Designing a minibinder against a Pseudoxanthomonas DUF3168 protein

A phenylalanine at the end of a short strand lends its aromatic ring to the binding site on this target, a DUF3168 domain-containing protein from Pseudoxanthomonas. All structures and binding outcomes here are predictions, with no experiment behind them.

Target sequence: MFPPIYQLVAADAACKAVLGTPPRCYFGLAEENAARPYVVWHLAGGSPENLLDGPPPHDHFAGQVDIVADDQTSYIAAVTAVRAALERVGNVTSYNPGGKNAETGRLEYSFDAEFHVTR

Starting binder: HVRILEELIDLLDEIIREAPPEDKEQLRQMRRNVEYQARHLREGPSPRAARRYVKQMRIVIEWFERNADRFPRYLQRRMRRLMREGLRELERQ

A model of the two together, with the target as the first chain:
């Protein structure tokens, strides 16, 4: 029912070291008071931009992944660990090494990941 | 209004019970977020609380439409009715 983003993050030692156990990895909306760093991710393919070539197949999922951190050290550690964990199974495409969010003061990094999943 | 939310939570709980183990944590997160955002909006109405509730409802809709063919037709109709009614009710506010 989902791309295996949570499962890959939860199984990865480097991800757990930075995101906690269970990892701070949220589908759609992060918890209101989530500690940093955390991951929030969305299903791709609900956006018109993501469906320009028609609807995605059932066994092909894409996710838009956002990583939010308070400082440079945790930012680098979280980005490195999460991308590596997802790349073991999927393809990380399209990335935006963001910067400091002016409204929150937090560091943000975004990328897309694609997976093939069983029905 | 309160009845529609209760029906949605009950439906999500049914889906969670039948879901593969690998999907249960994500479904539980989604269920908790629906309940939290609805309660937060009720207890402290504001444009921000409403926007967050709408965002959460759209997350559920997008997830369901992506997975709709995994469910019996009765569940598909029930979920679509609840989503439409829930969003329509919010638009009146």

The 93-residue binder initially meets that ring, target F27, and the surrounding surface mainly through helices 2 and 3. Each step mutates the binder and is compared with the best design so far.

Step 1. What do Q26->F, K55->R and I59->S do? In helix 2, Q26 touches target F2, Y6 and W41. In helix 3, K55 meets target L29, and I59 covers target F27 and G28.

Result: Predicted affinity falls sharply, and no reliable complex emerges. Small, polar serine may leave the target's ring uncovered, though the other mutations could share the blame.

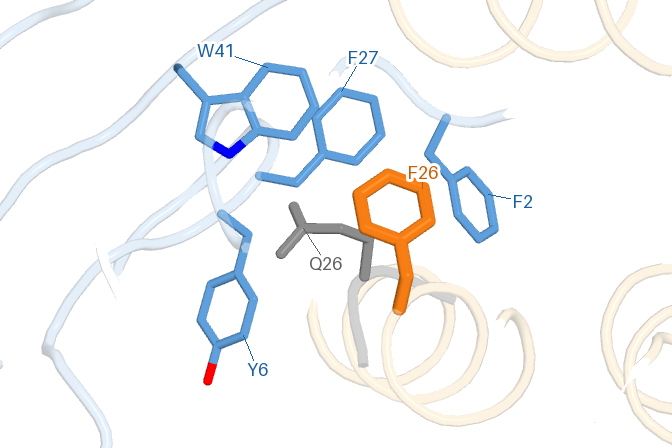
Q26->F near target F2, Y6, F27 and W41, with the old side chain gray, the new one orange and target residues blue. Each close-up shows one of several predicted models, with close polar atoms joined by dashes; some don't hold up in repeat predictions, and the text doesn't count them.

Step 2. How do E22->G, I59->M and N67->G fare? E22 in helix 2 hydrogen-bonds through its backbone to target Q7, I59 covers target F27, and N67 in helix 3 bonds to the target's M1 backbone.

Result: The variant is predicted to bind more weakly. Methionine keeps isoleucine's contacts, but the bond to target M1 disappears. Glycines may also loosen the helices.

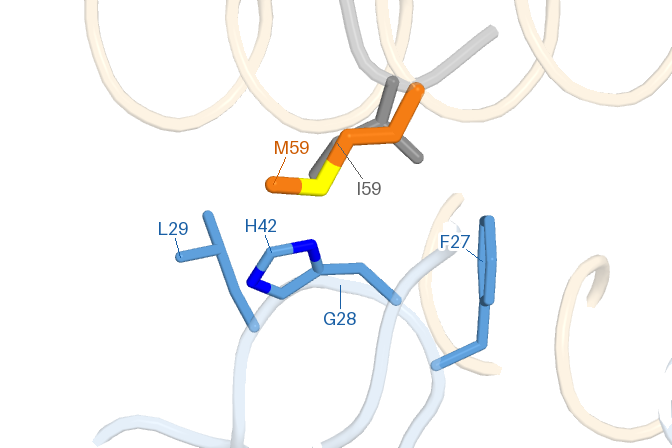
I59->M beside target F27, G28 and L29.

Step 3. What follows from Q26->E, L27->F and N33->P, all in helix 2? Q26 and L27 touch target F2, while N33 hydrogen-bonds to the target's L29 backbone.

Result: Predicted binding is greatly reduced, leaving the binder's placement uncertain. Proline, lacking a backbone NH, plausibly disrupts the helix.

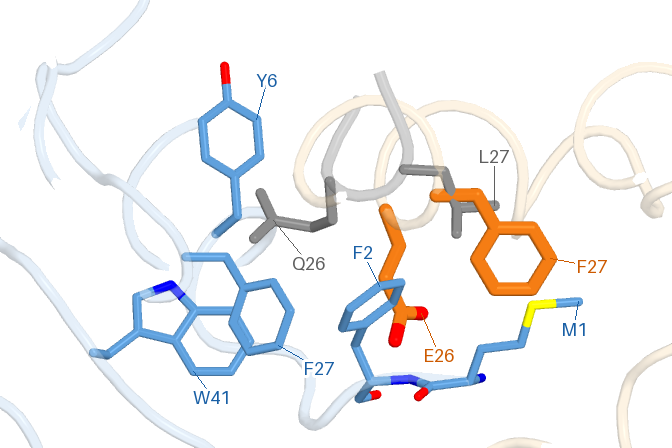
Q26->E and L27->F, overlaid on the earlier pose, near target F2, Y6 and W41.

Step 4. What about N33->I, E62->I and R66->Y? N33 bonds to the target's L29 backbone. In helix 3, E62 grazes target G46, and R66 bonds to the backbone of target P56, P57 and H60.

Result: Predicted affinity rises, and all three mutations carry forward. The pose shifts: I33 lies against target L29, A30 and E31, I62 brushes target F27 and L43, and Y66 nestles among target F2, L43, P56 and F61. Burying nonpolar surface probably outweighs the lost hydrogen bonds.

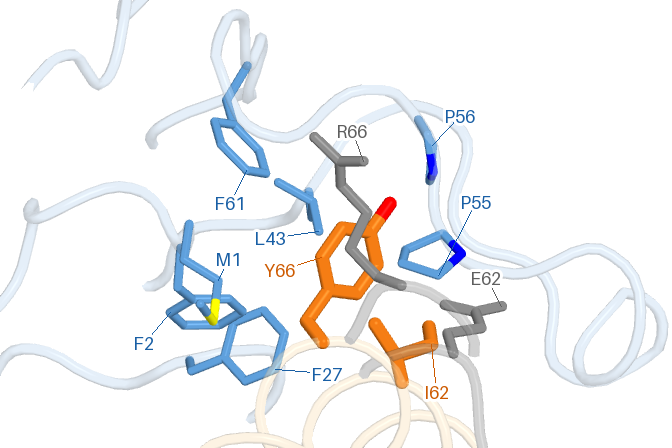
R66->Y and E62->I among target F2, F27, L43, P56 and F61.

Step 5. Do R48->Y and Y74->R matter? R48 in helix 3 forms a salt bridge with target E32, while Y74 in helix 4 has no lasting target partner.

Result: Predicted binding is essentially unchanged, so neither is kept. Y48 touches and hydrogen-bonds to target E32, perhaps compensating for the salt bridge.

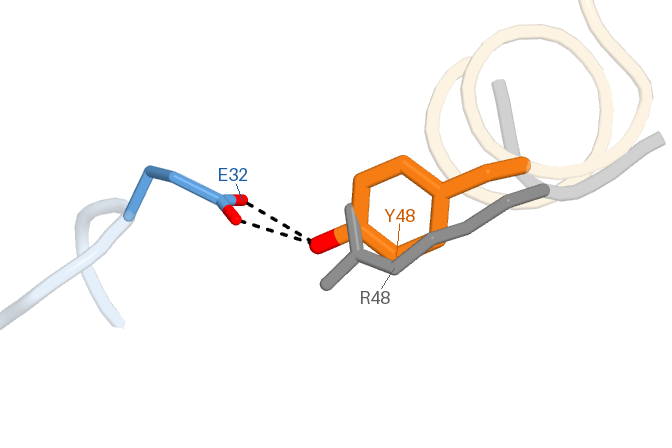
R48->Y beside target E32.

Step 6. What happens with E25->W, I59->M and M83->L? E25 in helix 2 touches target Y6 and P22, and I59 now spans target F27, G28 and L29. M83 in helix 4 is outside the interface.

Result: This is a far poorer predicted binder, with no dependable docking. Tryptophan may be too bulky here, but its effect is not isolated.

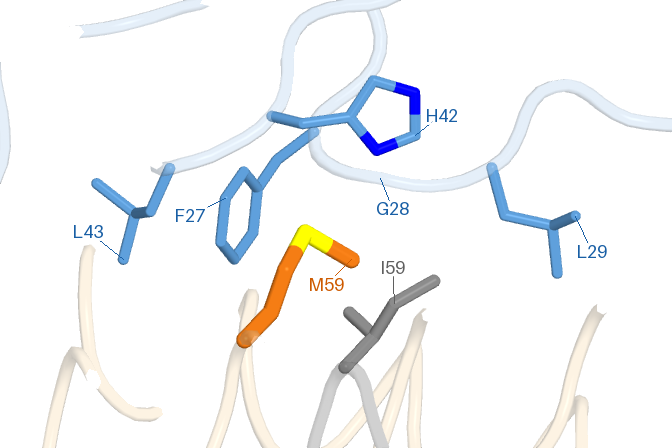
I59->M near target F27, G28, L29 and L43.

Step 7. How do the conservative R48->K and I59->M compare? R48 pairs with target E32, and I59 spans target F27 through L29.

Result: The pair is predicted to diminish binding. The shorter lysine loses the salt bridge, and methionine loses target L29. Either loss could matter.

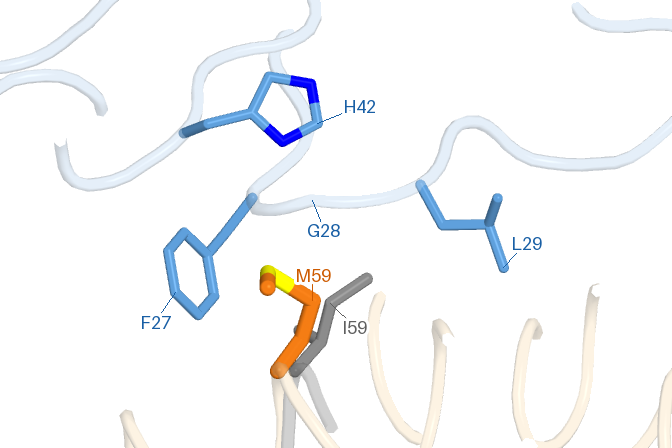
I59->M alongside target F27, G28 and L29.

Step 8. What comes of K55->L, W63->Y and E65->R in helix 3? K55 touches target L29, W63 meets target F2 and F27, and E65 rests against target L51.

Result: Predicted affinity holds about level, and none is retained. L55 only skims target L29 and Y63 loses target F27, while R65 reaches target L52 and P56. Gains and losses may cancel.

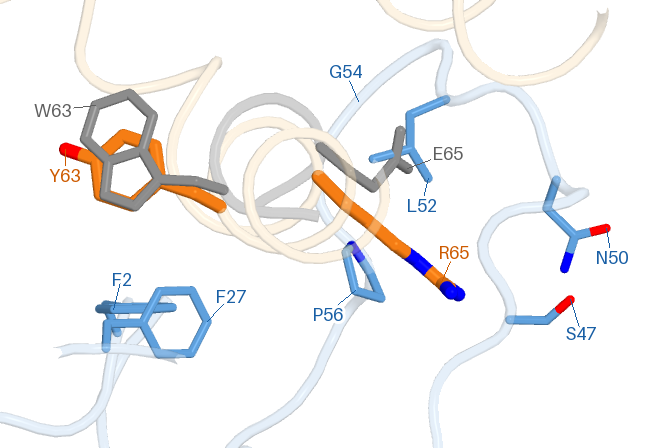
E65->R and W63->Y with target F2, F27, L52 and P56.

Step 9. What do E25->R, R32->I and L87->R bring? E25 touches target Y6 and P22, R32 in helix 2 forms a salt bridge with target E31, and L87 in helix 4 meets target P48.

Result: Predicted affinity drops steeply, with no trustworthy binding mode. Charge replacing a nonpolar leucine could disturb the helical bundle, and isoleucine cannot form the salt bridge.

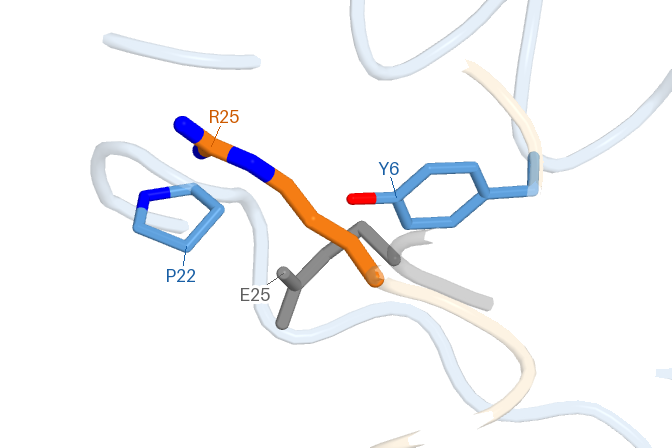
E25->R near target Y6 and P22.

Step 10. What is the effect of Q37->E and E65->R? Q37 in helix 2 grazes target L29, and E65 rests against target L51.

Result: The variant is predicted to bind more tightly and becomes the best design so far. R65 hydrogen-bonds to the target's L51 backbone and lies along target G54 and P55. E37 sits near the like-charged target E32, so arginine seems the likelier contributor, although step 8 included it without a net gain.

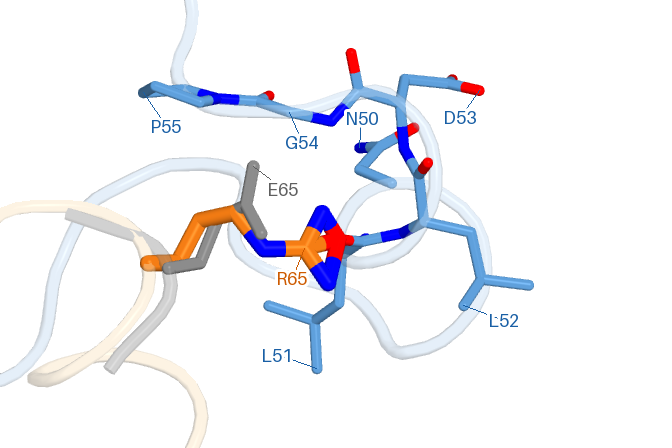
E65->R beside target L51, G54 and P55.

Step 11. What if R52->A joins R65->E? R52 in helix 3 touches target L29, bonds to the target's A30 backbone and forms a salt bridge with target E32. R65 holds the target's L51 backbone.

Result: The design is predicted to bind far more weakly. Neither replacement maintains target contact. Reversing part of step 10 seems insufficient for so large a drop, suggesting that R52 matters.

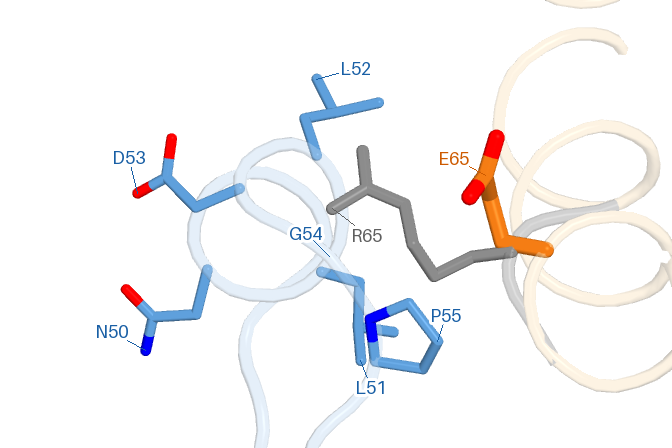
R65->E near target L51, G54 and P55.

Step 12. Do D23->E and W63->Y make a difference? D23 in helix 2 hydrogen-bonds to target Q7, and W63 meets target F2 and F27.

Result: Predicted binding stays much the same, and neither is adopted. E23 touches target Q7 without bonding, and Y63 keeps only target F2, so the lost interactions appear dispensable.

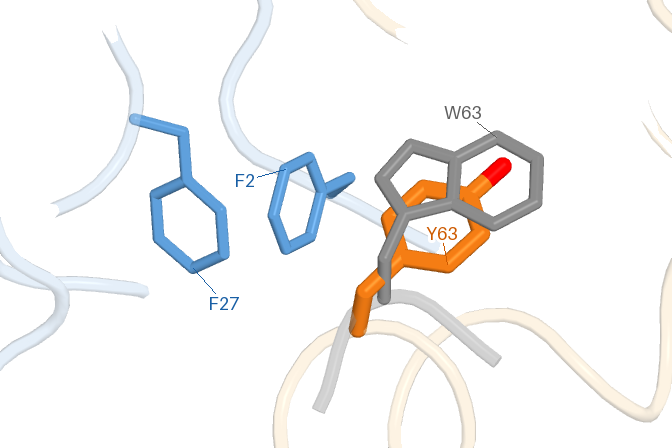
W63->Y beside target F2 and F27.

Step 13. How does W63->Y fare with M57->L? W63 meets target F2 and F27, while M57 in helix 3 lies outside the interface.

Result: Again predicted affinity hardly moves, and both are dropped. L57 stays clear of the target, and tyrosine's contact with target F2 seems sufficient.

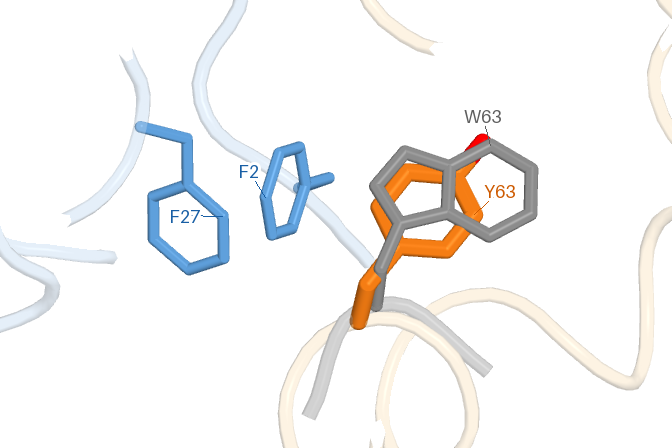
W63->Y with target F2 and F27.

Step 14. What about R32->H and K55->E? R32 pairs with target E31, and K55 touches target L29.

Result: Predicted binding is about unchanged, so the best design so far stands. Both replacements merely skim the target. The salt bridge to target E31 looks optional, which argues against its loss alone explaining step 9.

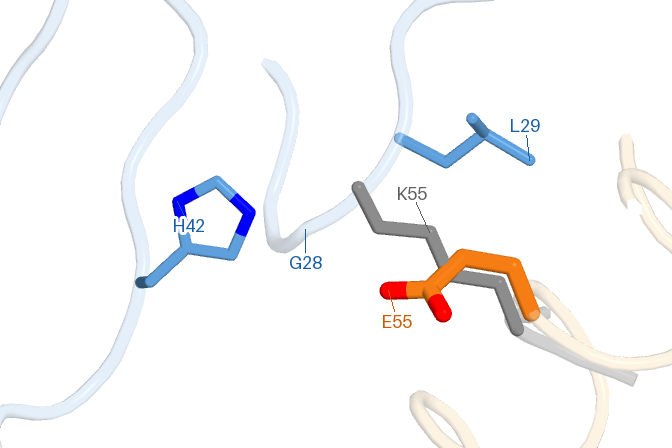
K55->E near target G28 and L29.

Step 15. What do A50->M, V60->A and W63->Y do in helix 3? Only W63 consistently touches the target, at F2 and F27.

Result: Predicted affinity falls. M50 and A60 remain outside the interface, and Y63 behaves as before. Since tyrosine was tolerated earlier, altered packing within the binder is a plausible cause.

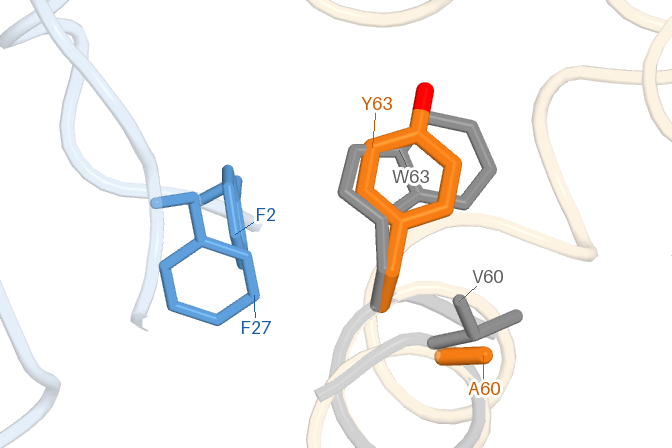
W63->Y and V60->A, shown with target F2 and F27.

Step 16. How do E22->Y, I59->R and R65->L perform? E22 grazes target Y6 and Q7, I59 spans target F27 through L29, and R65 bonds to the target's L51 backbone.

Result: They are predicted to diminish binding severely, and no convincing complex forms. Arginine would put charge against a nonpolar patch, while leucine's side chain cannot hydrogen-bond.

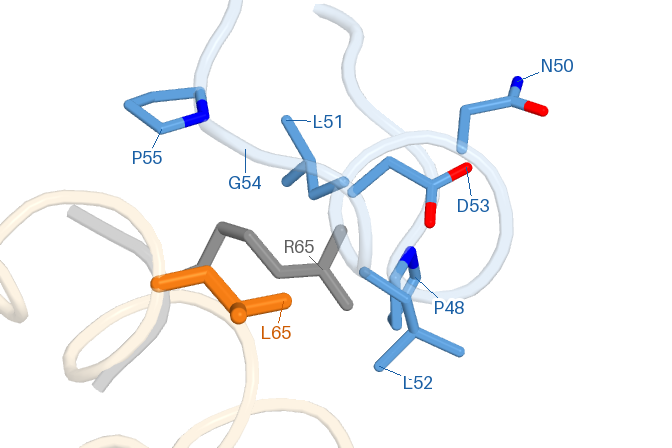
R65->L near target L51, G54 and P55.

Step 17. What follows from I61->L, I62->F and N67->H in helix 3? I61 touches target L51, I62 meets target F27 and L51, and N67 contacts target F2.

Result: This is a poorer predicted binder. H67 keeps its contact and F62 additionally reaches target L43, P48 and L52, but L61 loses target L51 and binder W63 loses target F27. The larger ring may displace its neighbors.

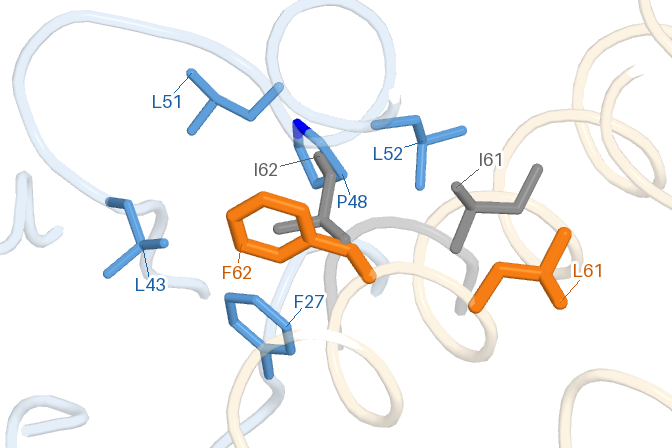
I62->F and I61->L among target F27, L43, P48, L51 and L52.

The best design overall comes from step 10 and carries N33->I, Q37->E, E62->I, E65->R and R66->Y. It is a far better predicted binder than the starting design, with a confidently modelled interface.

Final binder: HVRILEELIDLLDEIIREAPPEDKEQLRQMRRIVEYEARHLREGPSPRAARRYVKQMRIVIIWFRYNADRFPRYLQRRMRRLMREGLRELERQ

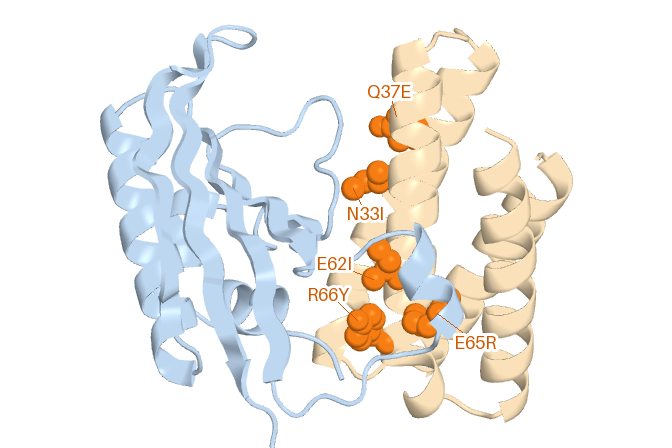
The final complex, target pale blue and binder pale orange, with side chains that differ from the start as orange spheres.

The predictions favor nonpolar coverage of target F27 and L29 by binder I33, I59 and I62, plus aromatics near target F2: tyrosine at 66 and tryptophan or tyrosine at 63. They also favor arginine at 52 for target E32 and at 65 for the target's L51 backbone, with arginine or tyrosine at 48. Binder positions 23, 32 and 55 appear more forgiving.

Every variant replacing I59 fares worse, though always with other mutations present. With that same caveat, the predictions argue against proline or glycine in the contacting helices, removing R52, extra bulk at 62 and disturbing the binder's internal packing.